A glutamate sits in a loop of the target, next to a proline and near the exposed edge of a strand. The target is tRNA (cytidine(34)-2'-O)-methyltransferase from a Paracoccaceae bacterium, and its partner here is an 84-residue minibinder. Every structure and outcome below is a computed prediction, not a laboratory measurement.

Target sequence: MTRKLHLAAFQTDFAHNLGSMIRLCACFGVTLDIIEPCGFPLSQKSLKEAALDYSDQCEMILHSDWSEFKEYSKNRRLILLSTKAKRSLWDFNFNLNDTLIMGRETQGVPDYVLDQCDSAVTIPMPGGGRSLNVAISAGIAISEATRKLKFK

Starting binder: IKYPEGRYKGLSPELREFLLELREKYRGGEKVDVEKMYEKVKKLLPPEKAERVRELLRELREASGKPYSEPHRRYLRILEEIRR

This is the structural model for those sequences.
């Protein structure tokens, strides 16, 4: 059946970050799950401004809240990208039926979301930075997952 | 953009279409025409439920221009009322 990665954006605060993730998913052939509410209206105009032509190339699924997303994804493994996770992204073994979840830009995800994810991974930051931009983090994670799934 | 079946399961096609039309309006920043939407839903629901939905439509209209989470929350109230 499907067998392709999903990226899930949890309540993204800023349109430009969502636009970058739309572009990422279009380029990588990844489905984007948008978990509402975002910090901005999800008008067709705002999506086109943020992602230009890529908004037409990305399969996007718009979930009204976490509960709806969880039910939709009940047969998928949910992998949270979090600076608080102990497991390195580099050591994680991905499956084609995985969904990588990105939290809000500053607040991450609430505990009830964390508690319902199957695993959590972090991007190691040997330079000592506190965090990365959410869209940059998504790019790193999707690239790594794609590389591991296509090449060993 | 796709919408999962999720909470729309078990609803008639007409009620699902009503709810998705309503969702598209506030998602696009549009102010809801309460009476126009009420006339659409009135014939799809028992009278008491239709009146409760009409009041919730007024709340959704009043949420126009507020932070996006507010009209979104009001939409979810309408969805839940229709599902009950």
């Amino acid at each position: 059946m499907t067998r392709k990665l999903h990226l899930a954006a949890f309540q993204t605060d800023f349109a430009h970050n969502l636009g970058s993730m739309i572009r990422l998913c279009a380029c990588f052939g990844v489905t984007l799950d948008i978990i509402e509410p975002c910090g901005f209206p999800l008008s067709q105009k705002s999506l086109k401004e943020a992602a230009l032509d890529y908004s037409d190339q990305c399969e996007m699924i718009l979930h009204s809240d976490w509960s709806e997303f969880k039910e939709y994804s009940k047969n998928r493994r949910l992998i949270l990208l979090s600076t608080k996770a102990k497991r390195s992204l580099w050591d994680f073994n991905f499956n084609l039926n995985d969904t990588l979840i990105m939290g809000r830009e500053t607040q991450g995800v609430p505990d009830y979301v964390l508690d319902q994810c199957d695993s959590a991974v972090t991007i190691p930051m040997p330079g000592g930075g506190r965090s990365l931009n959410v869209a940059i983090s998504a790019g790193i994670a999707i690239s790594e997952a794609t590389r591991k799934l296509k090449f060993k | 953009i796709k919408y999962p079946e999720g909470r729309y399961k078990g609803l008639s096609p007409e009620l699902r279409e009503f709810l998705l039309e309503l969702r598209e309006k506030y998602r696009g920043g549009e102010k809801v025409d309460v009476e126009k939407m009420y006339e659409k839903v009135k014939k799809l629901l028992p009278p008491e439920k239709a009146e409760r939905v009409r009041e919730l439509l007024r709340e959704l209209r009043e949420a126009s221009g507020k932070p996006y989470s507010e009209p979104h929350r009001r939409y979810l109230r309408i969805l839940e009322e229709i599902r009950r």

The glutamate is target E36. The binder approaches it and its surroundings with an N-terminal loop and helices 1 and 4. Each candidate is made from the current lead, initially the starting binder, and compared with it. Mutations always refer to the binder.

## Candidate 1: R27Y

R27, in helix 1, hydrogen-bonds to the backbones of target L42 and S43 and lies against L42 and L62. With R27Y, predicted affinity falls. Tyrosine touches L42 and S43 but loses the hydrogen bonds and the L62 contact, probably because a ring cannot mimic arginine's long, flexible donor.

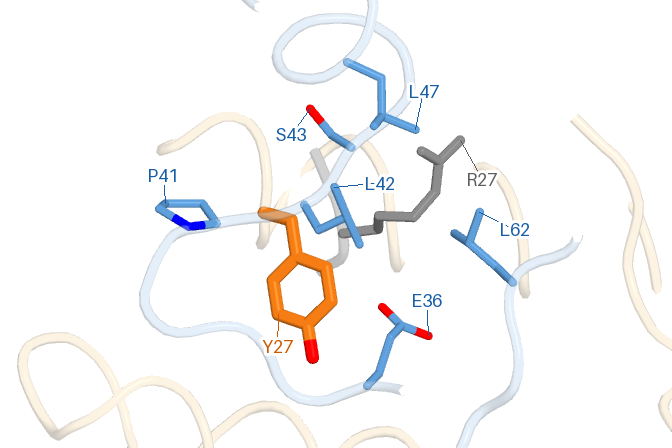
R27Y near target L42, S43 and L62, with the old side chain gray, the new one orange and target residues blue. Dashes in these pictures mark polar contacts in a single prediction; the discussion ignores those that don't recur across predictions.

## Candidate 2: Y3T

Y3, in the N-terminal loop, rests on target L62. The Y3T variant's predicted hold is much looser than the lead's. No reliable pose emerges; threonine may be too short to cover the leucine.

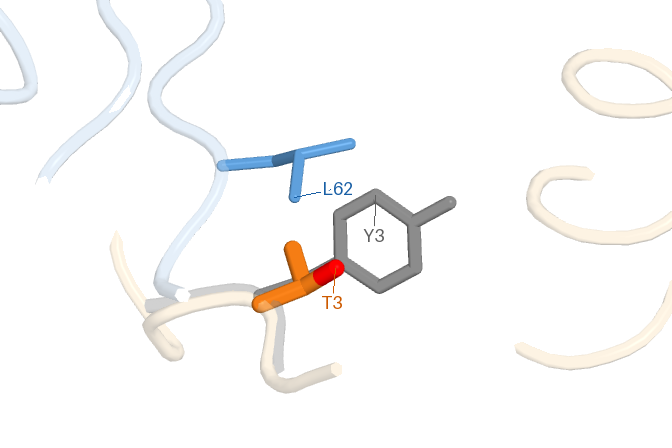
Y3T beside target L62.

## Candidate 3: Y3F, G28H, Y68D

Y3 covers target L62, and G28 in helix 1 grazes target S43. Y68, in helix 4, hydrogen-bonds to target E36 and leans on F40 and P41. Predicted binding is far worse, with no dependable complex. Aspartate could repel E36, but no mutation can be blamed individually.

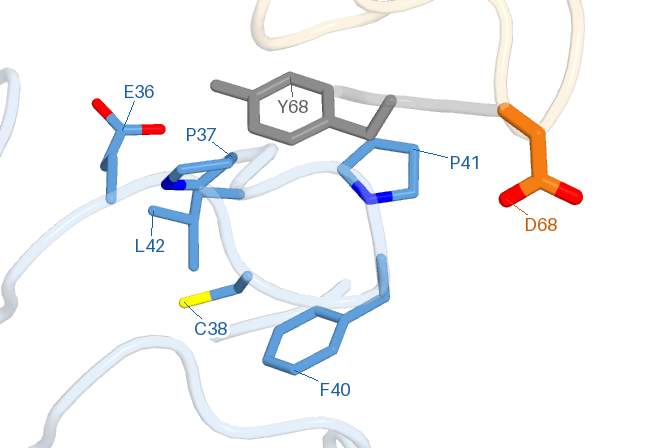
Y68D, overlaid on the lead's pose, near target E36, F40 and P41.

## Candidate 4: P4K, R7N, R23Y

Loop residue P4 nestles against target I61, E68 and Y72, while R7 forms a salt bridge with target D65. R23, in helix 1, pairs with target E36 and hydrogen-bonds to the L62 backbone. Per the model, this trio probably impairs recognition severely. Placement becomes uncertain, perhaps because the arginines' charge pairing is gone, although losing the rigid proline could also matter.

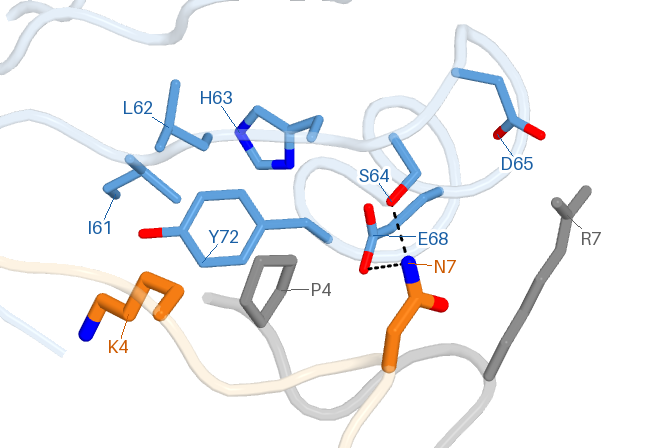
P4K and R7N near target I61, D65, E68 and Y72.

## Candidate 5: I1M, Y68F, L76G

I1 touches target M60 and L62, Y68 donates its hydroxyl hydrogen to target E36, and L76 in helix 4 brushes target S64 and D65. With these mutations, predicted affinity drops sharply and the pose is unresolved. Phenylalanine lacks the hydroxyl and glycine can weaken a helix, but their effects are not separable.

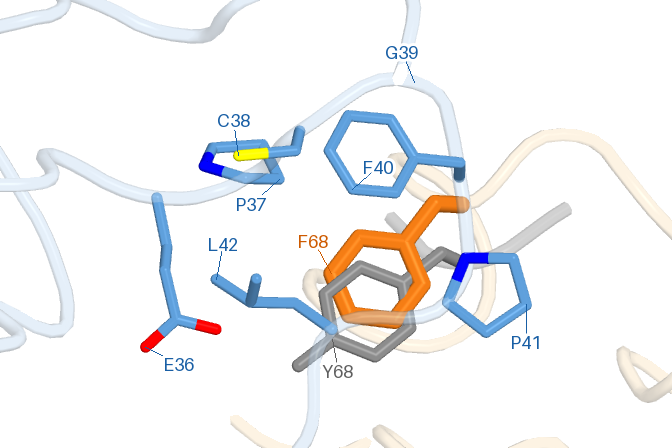
Y68F near target E36, F40 and P41.

## Candidate 6: K2R

K2 forms a salt bridge with target E59, and its backbone pairs with target strand residues M60 and L62. The K2R variant's modelled hold is neither firmer nor looser, so the lead stands. Arginine keeps those interactions and reaches target I61 and Y72, while binder R23 loses its bond to L62. Extra contacts need not bring a gain.

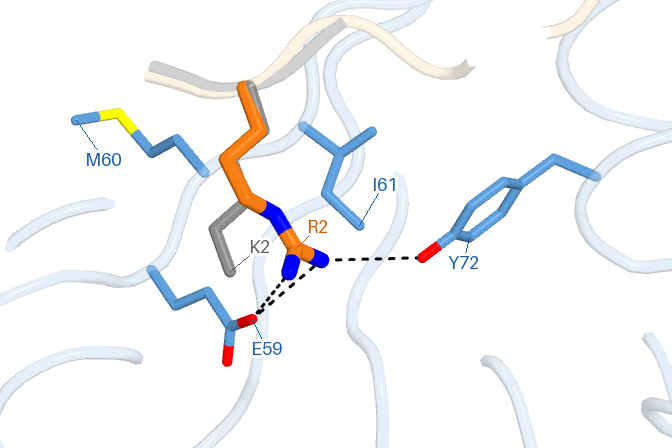
K2R near target E59, I61 and Y72.

## Candidate 7: H72L

H72, in helix 4, contacts target E36, P37 and S64 and hydrogen-bonds to the S64 backbone. Binding of H72L is predicted to be equivalent, and histidine stays. Leucine fills the same space without the hydrogen bond, suggesting that bulk matters more here.

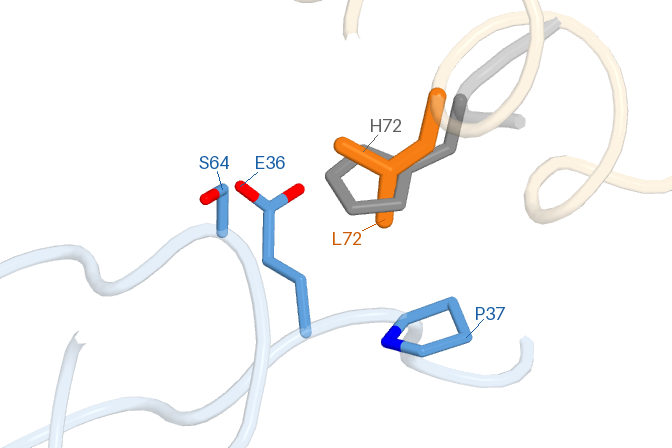
H72L against target E36, P37 and S64.

## Candidate 8: H72T

The same histidine, spanning target E36, P37 and S64, now becomes threonine. Per the model, H72T probably impairs recognition. Only the S64 contact survives, and binder R23 and R27 each lose a hydrogen bond. Unlike leucine, threonine seems too small to span the gap.

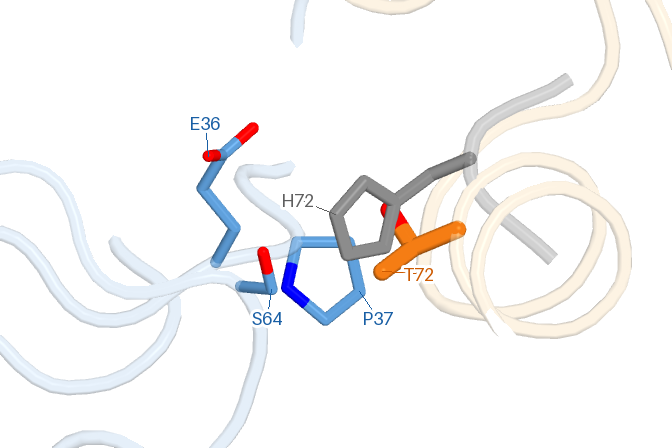
H72T near target E36, P37 and S64.

## Candidate 9: K2H, G28N, S69Q

K2 pairs with target E59, G28 skims target S43, and S69 in helix 4 touches target P37. With these mutations, predicted affinity rises, and this candidate becomes the current lead.

H2 gives up the salt bridge but keeps the backbone pairing. N28 settles against S43 and hydrogen-bonds to the target Q44 backbone. Q69 retains P37 and bonds to the target C38 backbone, though that bond does not persist in later leads. Amides suit exposed backbone and may explain the gain, but the credit is shared.

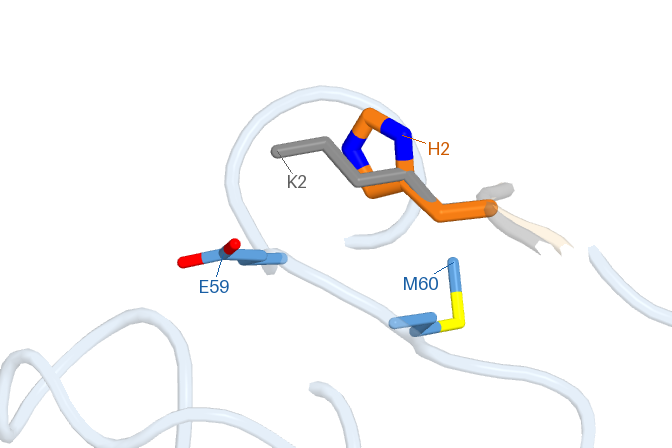
K2H beside target E59 and M60.

## Candidate 10: R7Y

R7 meets target D65 through a salt bridge. Against the current lead, the R7Y variant's predicted hold is firmer, and it is carried forward. Tyrosine lies across target S64, D65 and E68, hydrogen-bonding to D65 and, through backbone, to E68. Binder R23 also gains a bond to S64. Broad contact with polar anchoring apparently outweighs the charge pair.

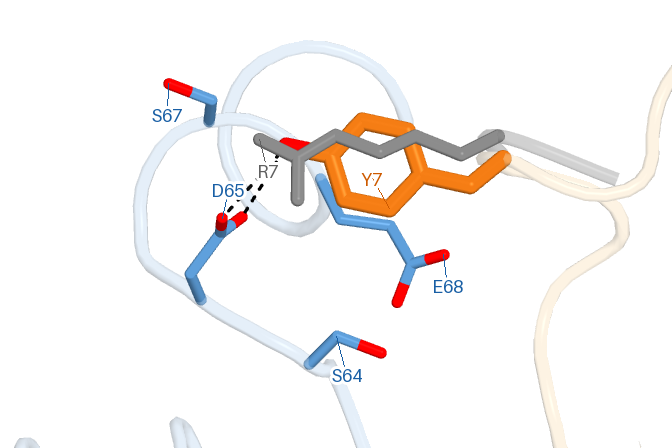
R7Y near target S64, D65 and E68.

## Candidate 11: L76M

L76 makes only glancing contact with target S64 and D65. Predicted binding of L76M is better, making it the current lead. Methionine sits properly against S64, while binder H72 stops packing there. The flexible, unbranched chain probably reaches this surface more easily.

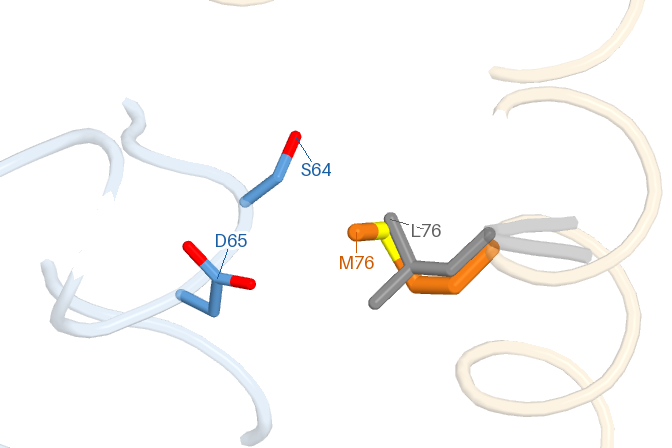
L76M near target S64 and D65.

## Candidate 12: R23Q, Y26F, Y68K

In the current lead, R23, its helix 1 neighbor Y26, and Y68 all engage target E36. Per the model, replacing them probably damages recognition badly. No trustworthy pose remains, plausibly because the polar network around the glutamate is dismantled and the new lysine cannot compensate.

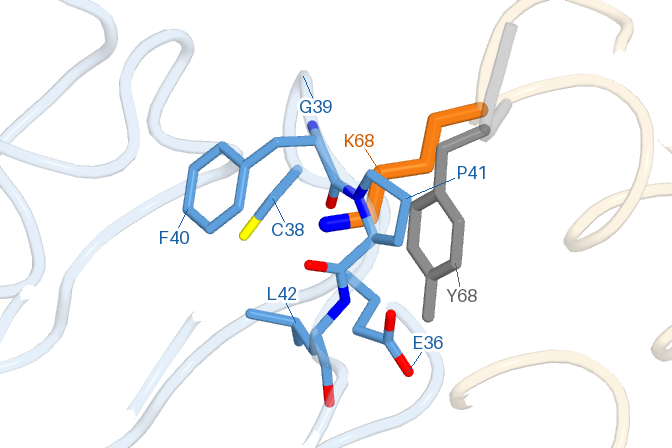
Y68K, overlaid on the lead's pose, near target E36, F40 and P41.

## Candidate 13: R23Y

R23 links target E36, the L62 backbone and S64. With R23Y alone, predicted affinity falls steeply. Tyrosine still hydrogen-bonds to E36 and touches L62, but the salt bridge and the bonds to L62 and S64 vanish. Binder Y7 also loses target D65. A neutral hydroxyl seems a poor substitute for a charged group that donates in several directions.

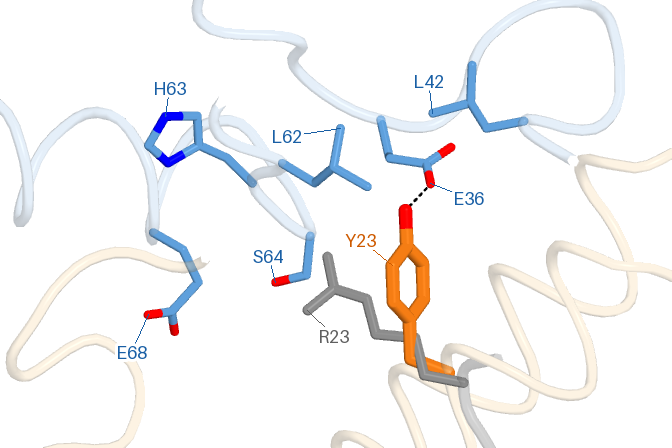
R23Y among target E36, L62 and S64.

## Candidate 14: H2R

H2 holds target M60 and L62 through its backbone. The H2R variant's computed hold is about the same, and histidine is retained. Arginine restores the salt bridge to target E59 and touches I61. As with K2R, backbone pairing appears more important than the side chain.

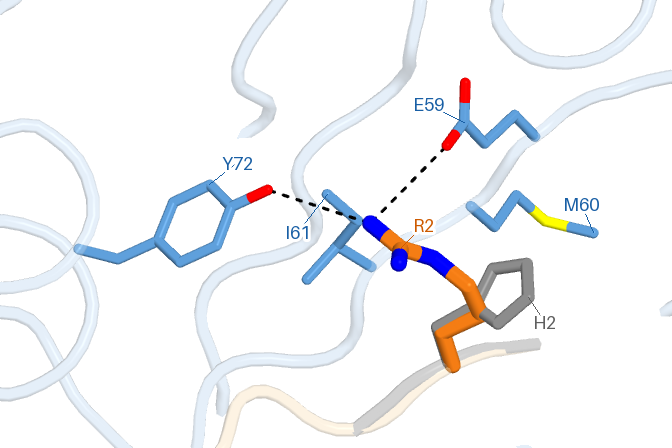
H2R near target E59, M60 and I61.

## Candidate 15: I1Y

I1 now sits in a hydrophobic patch formed by target L47, M60 and L62. Predicted binding of I1Y is far worse. Tyrosine touches the same residues, so the contacts do not explain the loss; its size or shape may fit poorly.

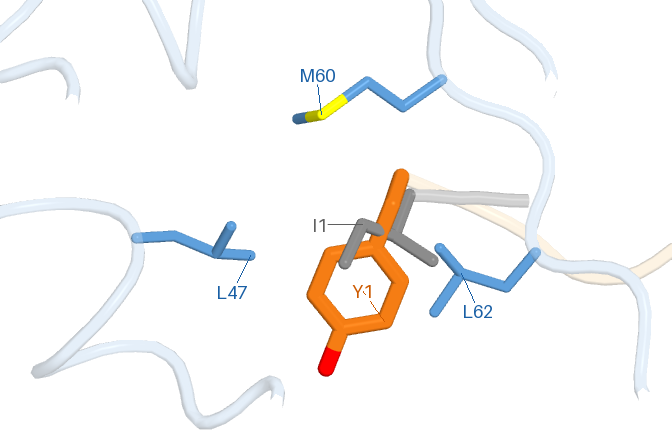
I1Y against target L47, M60 and L62.

## Candidate 16: R23L, Y68K, Q69S

R23 and Y68 both bond to target E36, and Q69 rests on target P37. Per the model, this combination probably undermines recognition heavily, leaving no credible placement. Leucine can offer E36 neither charge nor a hydrogen bond, consistent with R23Y, though the other mutations may contribute.

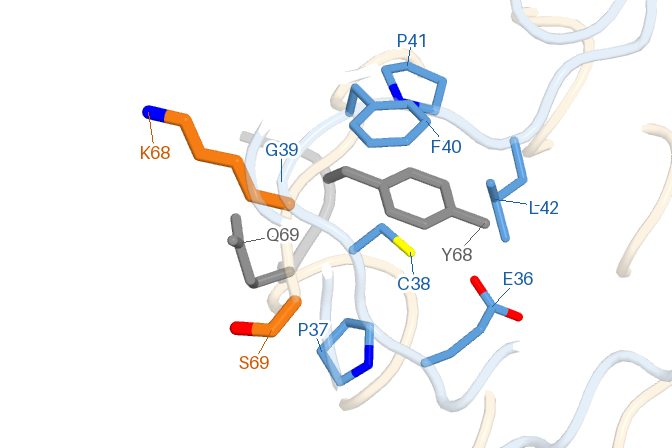
Y68K and Q69S, overlaid on the lead's pose, near target E36, P37 and F40.

## Candidate 17: Y26E, Q69N, M76V

Y26 hydrogen-bonds to target E36, Q69 touches target P37, and M76 meets target S64. With these mutations, predicted affinity falls a long way. N69 keeps P37, but V76 hardly reaches S64, and E26 puts a negative charge beside E36. Repulsion is a likely, though untested, cause.

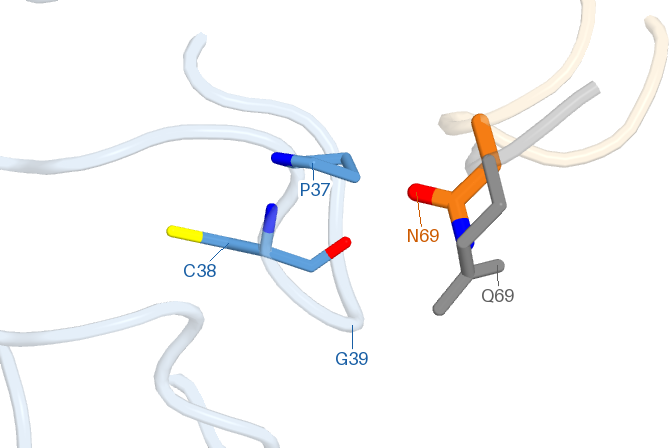
Q69N near target P37 and C38.

## Candidate 18: R27F

R27 bonds to the backbones of target L42 and S43 and contacts L62. The R27F variant's predicted hold is much looser, and its position cannot be established. Like tyrosine, phenylalanine probably cannot replace arginine's side-chain bond to L42.

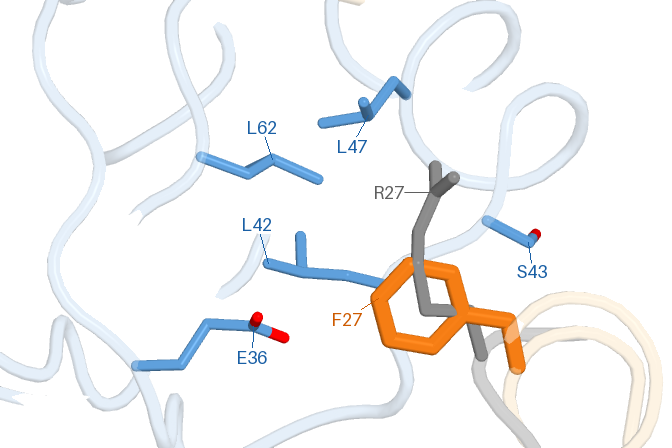
R27F near target L42, S43 and L62.

## Candidate 19: Y26K, N28W, M76L

Y26 bonds to target E36, N28 engages target S43 and Q44, and M76 contacts target S64. Predicted binding is far worse, without a convincing pose. M76L reverses an earlier gain, and tryptophan may crowd the space asparagine occupied, but lysine's share is unknown.

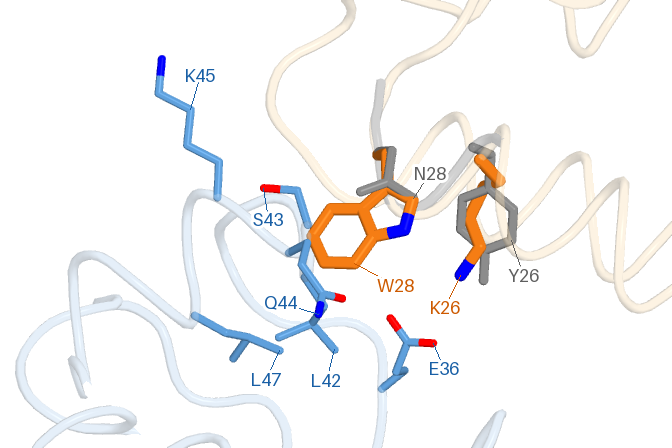
N28W and Y26K, overlaid on the lead's pose, near target E36, S43 and Q44.

## What the target wants

The best design is candidate 11, carrying K2H, R7Y, G28N, S69Q and L76M. Its interface is confidently modelled, and it is predicted to bind far better than the starting binder.

Final binder: IHYPEGYYKGLSPELREFLLELREKYRNGEKVDVEKMYEKVKKLLPPEKAERVRELLRELREASGKPYQEPHRRYMRILEEIRR

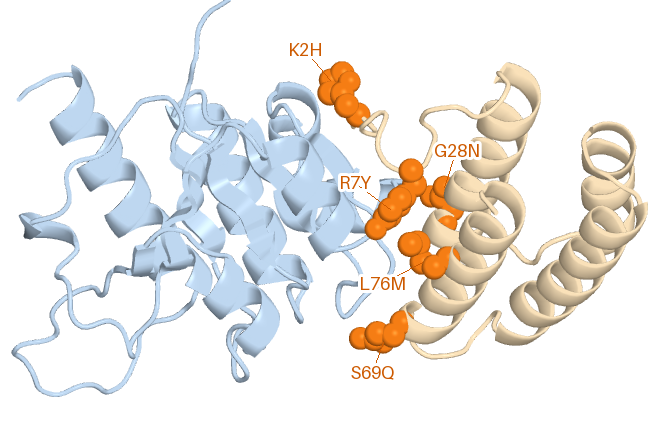
The final complex, with the target pale blue, the binder pale orange and the mutated side chains as orange spheres.

The predictions favor surrounding target E36 with hydrogen-bond donors: arginine at binder position 23 and tyrosines at 26 and 68, although those tyrosines were only changed in combinations. They also favor arginine at 27, facing the target L42 backbone.

Along the target strand, the modelled preference is for isoleucine at binder position 1 and tyrosine at 3 over target L62, with backbone pairing at 2, where the side chain has some freedom. Near target S64 and D65, the predictions favor tyrosine at binder position 7, methionine at 76, and histidine or leucine at 72. Amides at 28 and 69 are supported only jointly, together with histidine at 2.

The predictions argue against aromatic replacements at binder positions 1, 23 and 27, against shrinking 3 or 72 to threonine and, more tentatively, against acidic side chains beside target E36.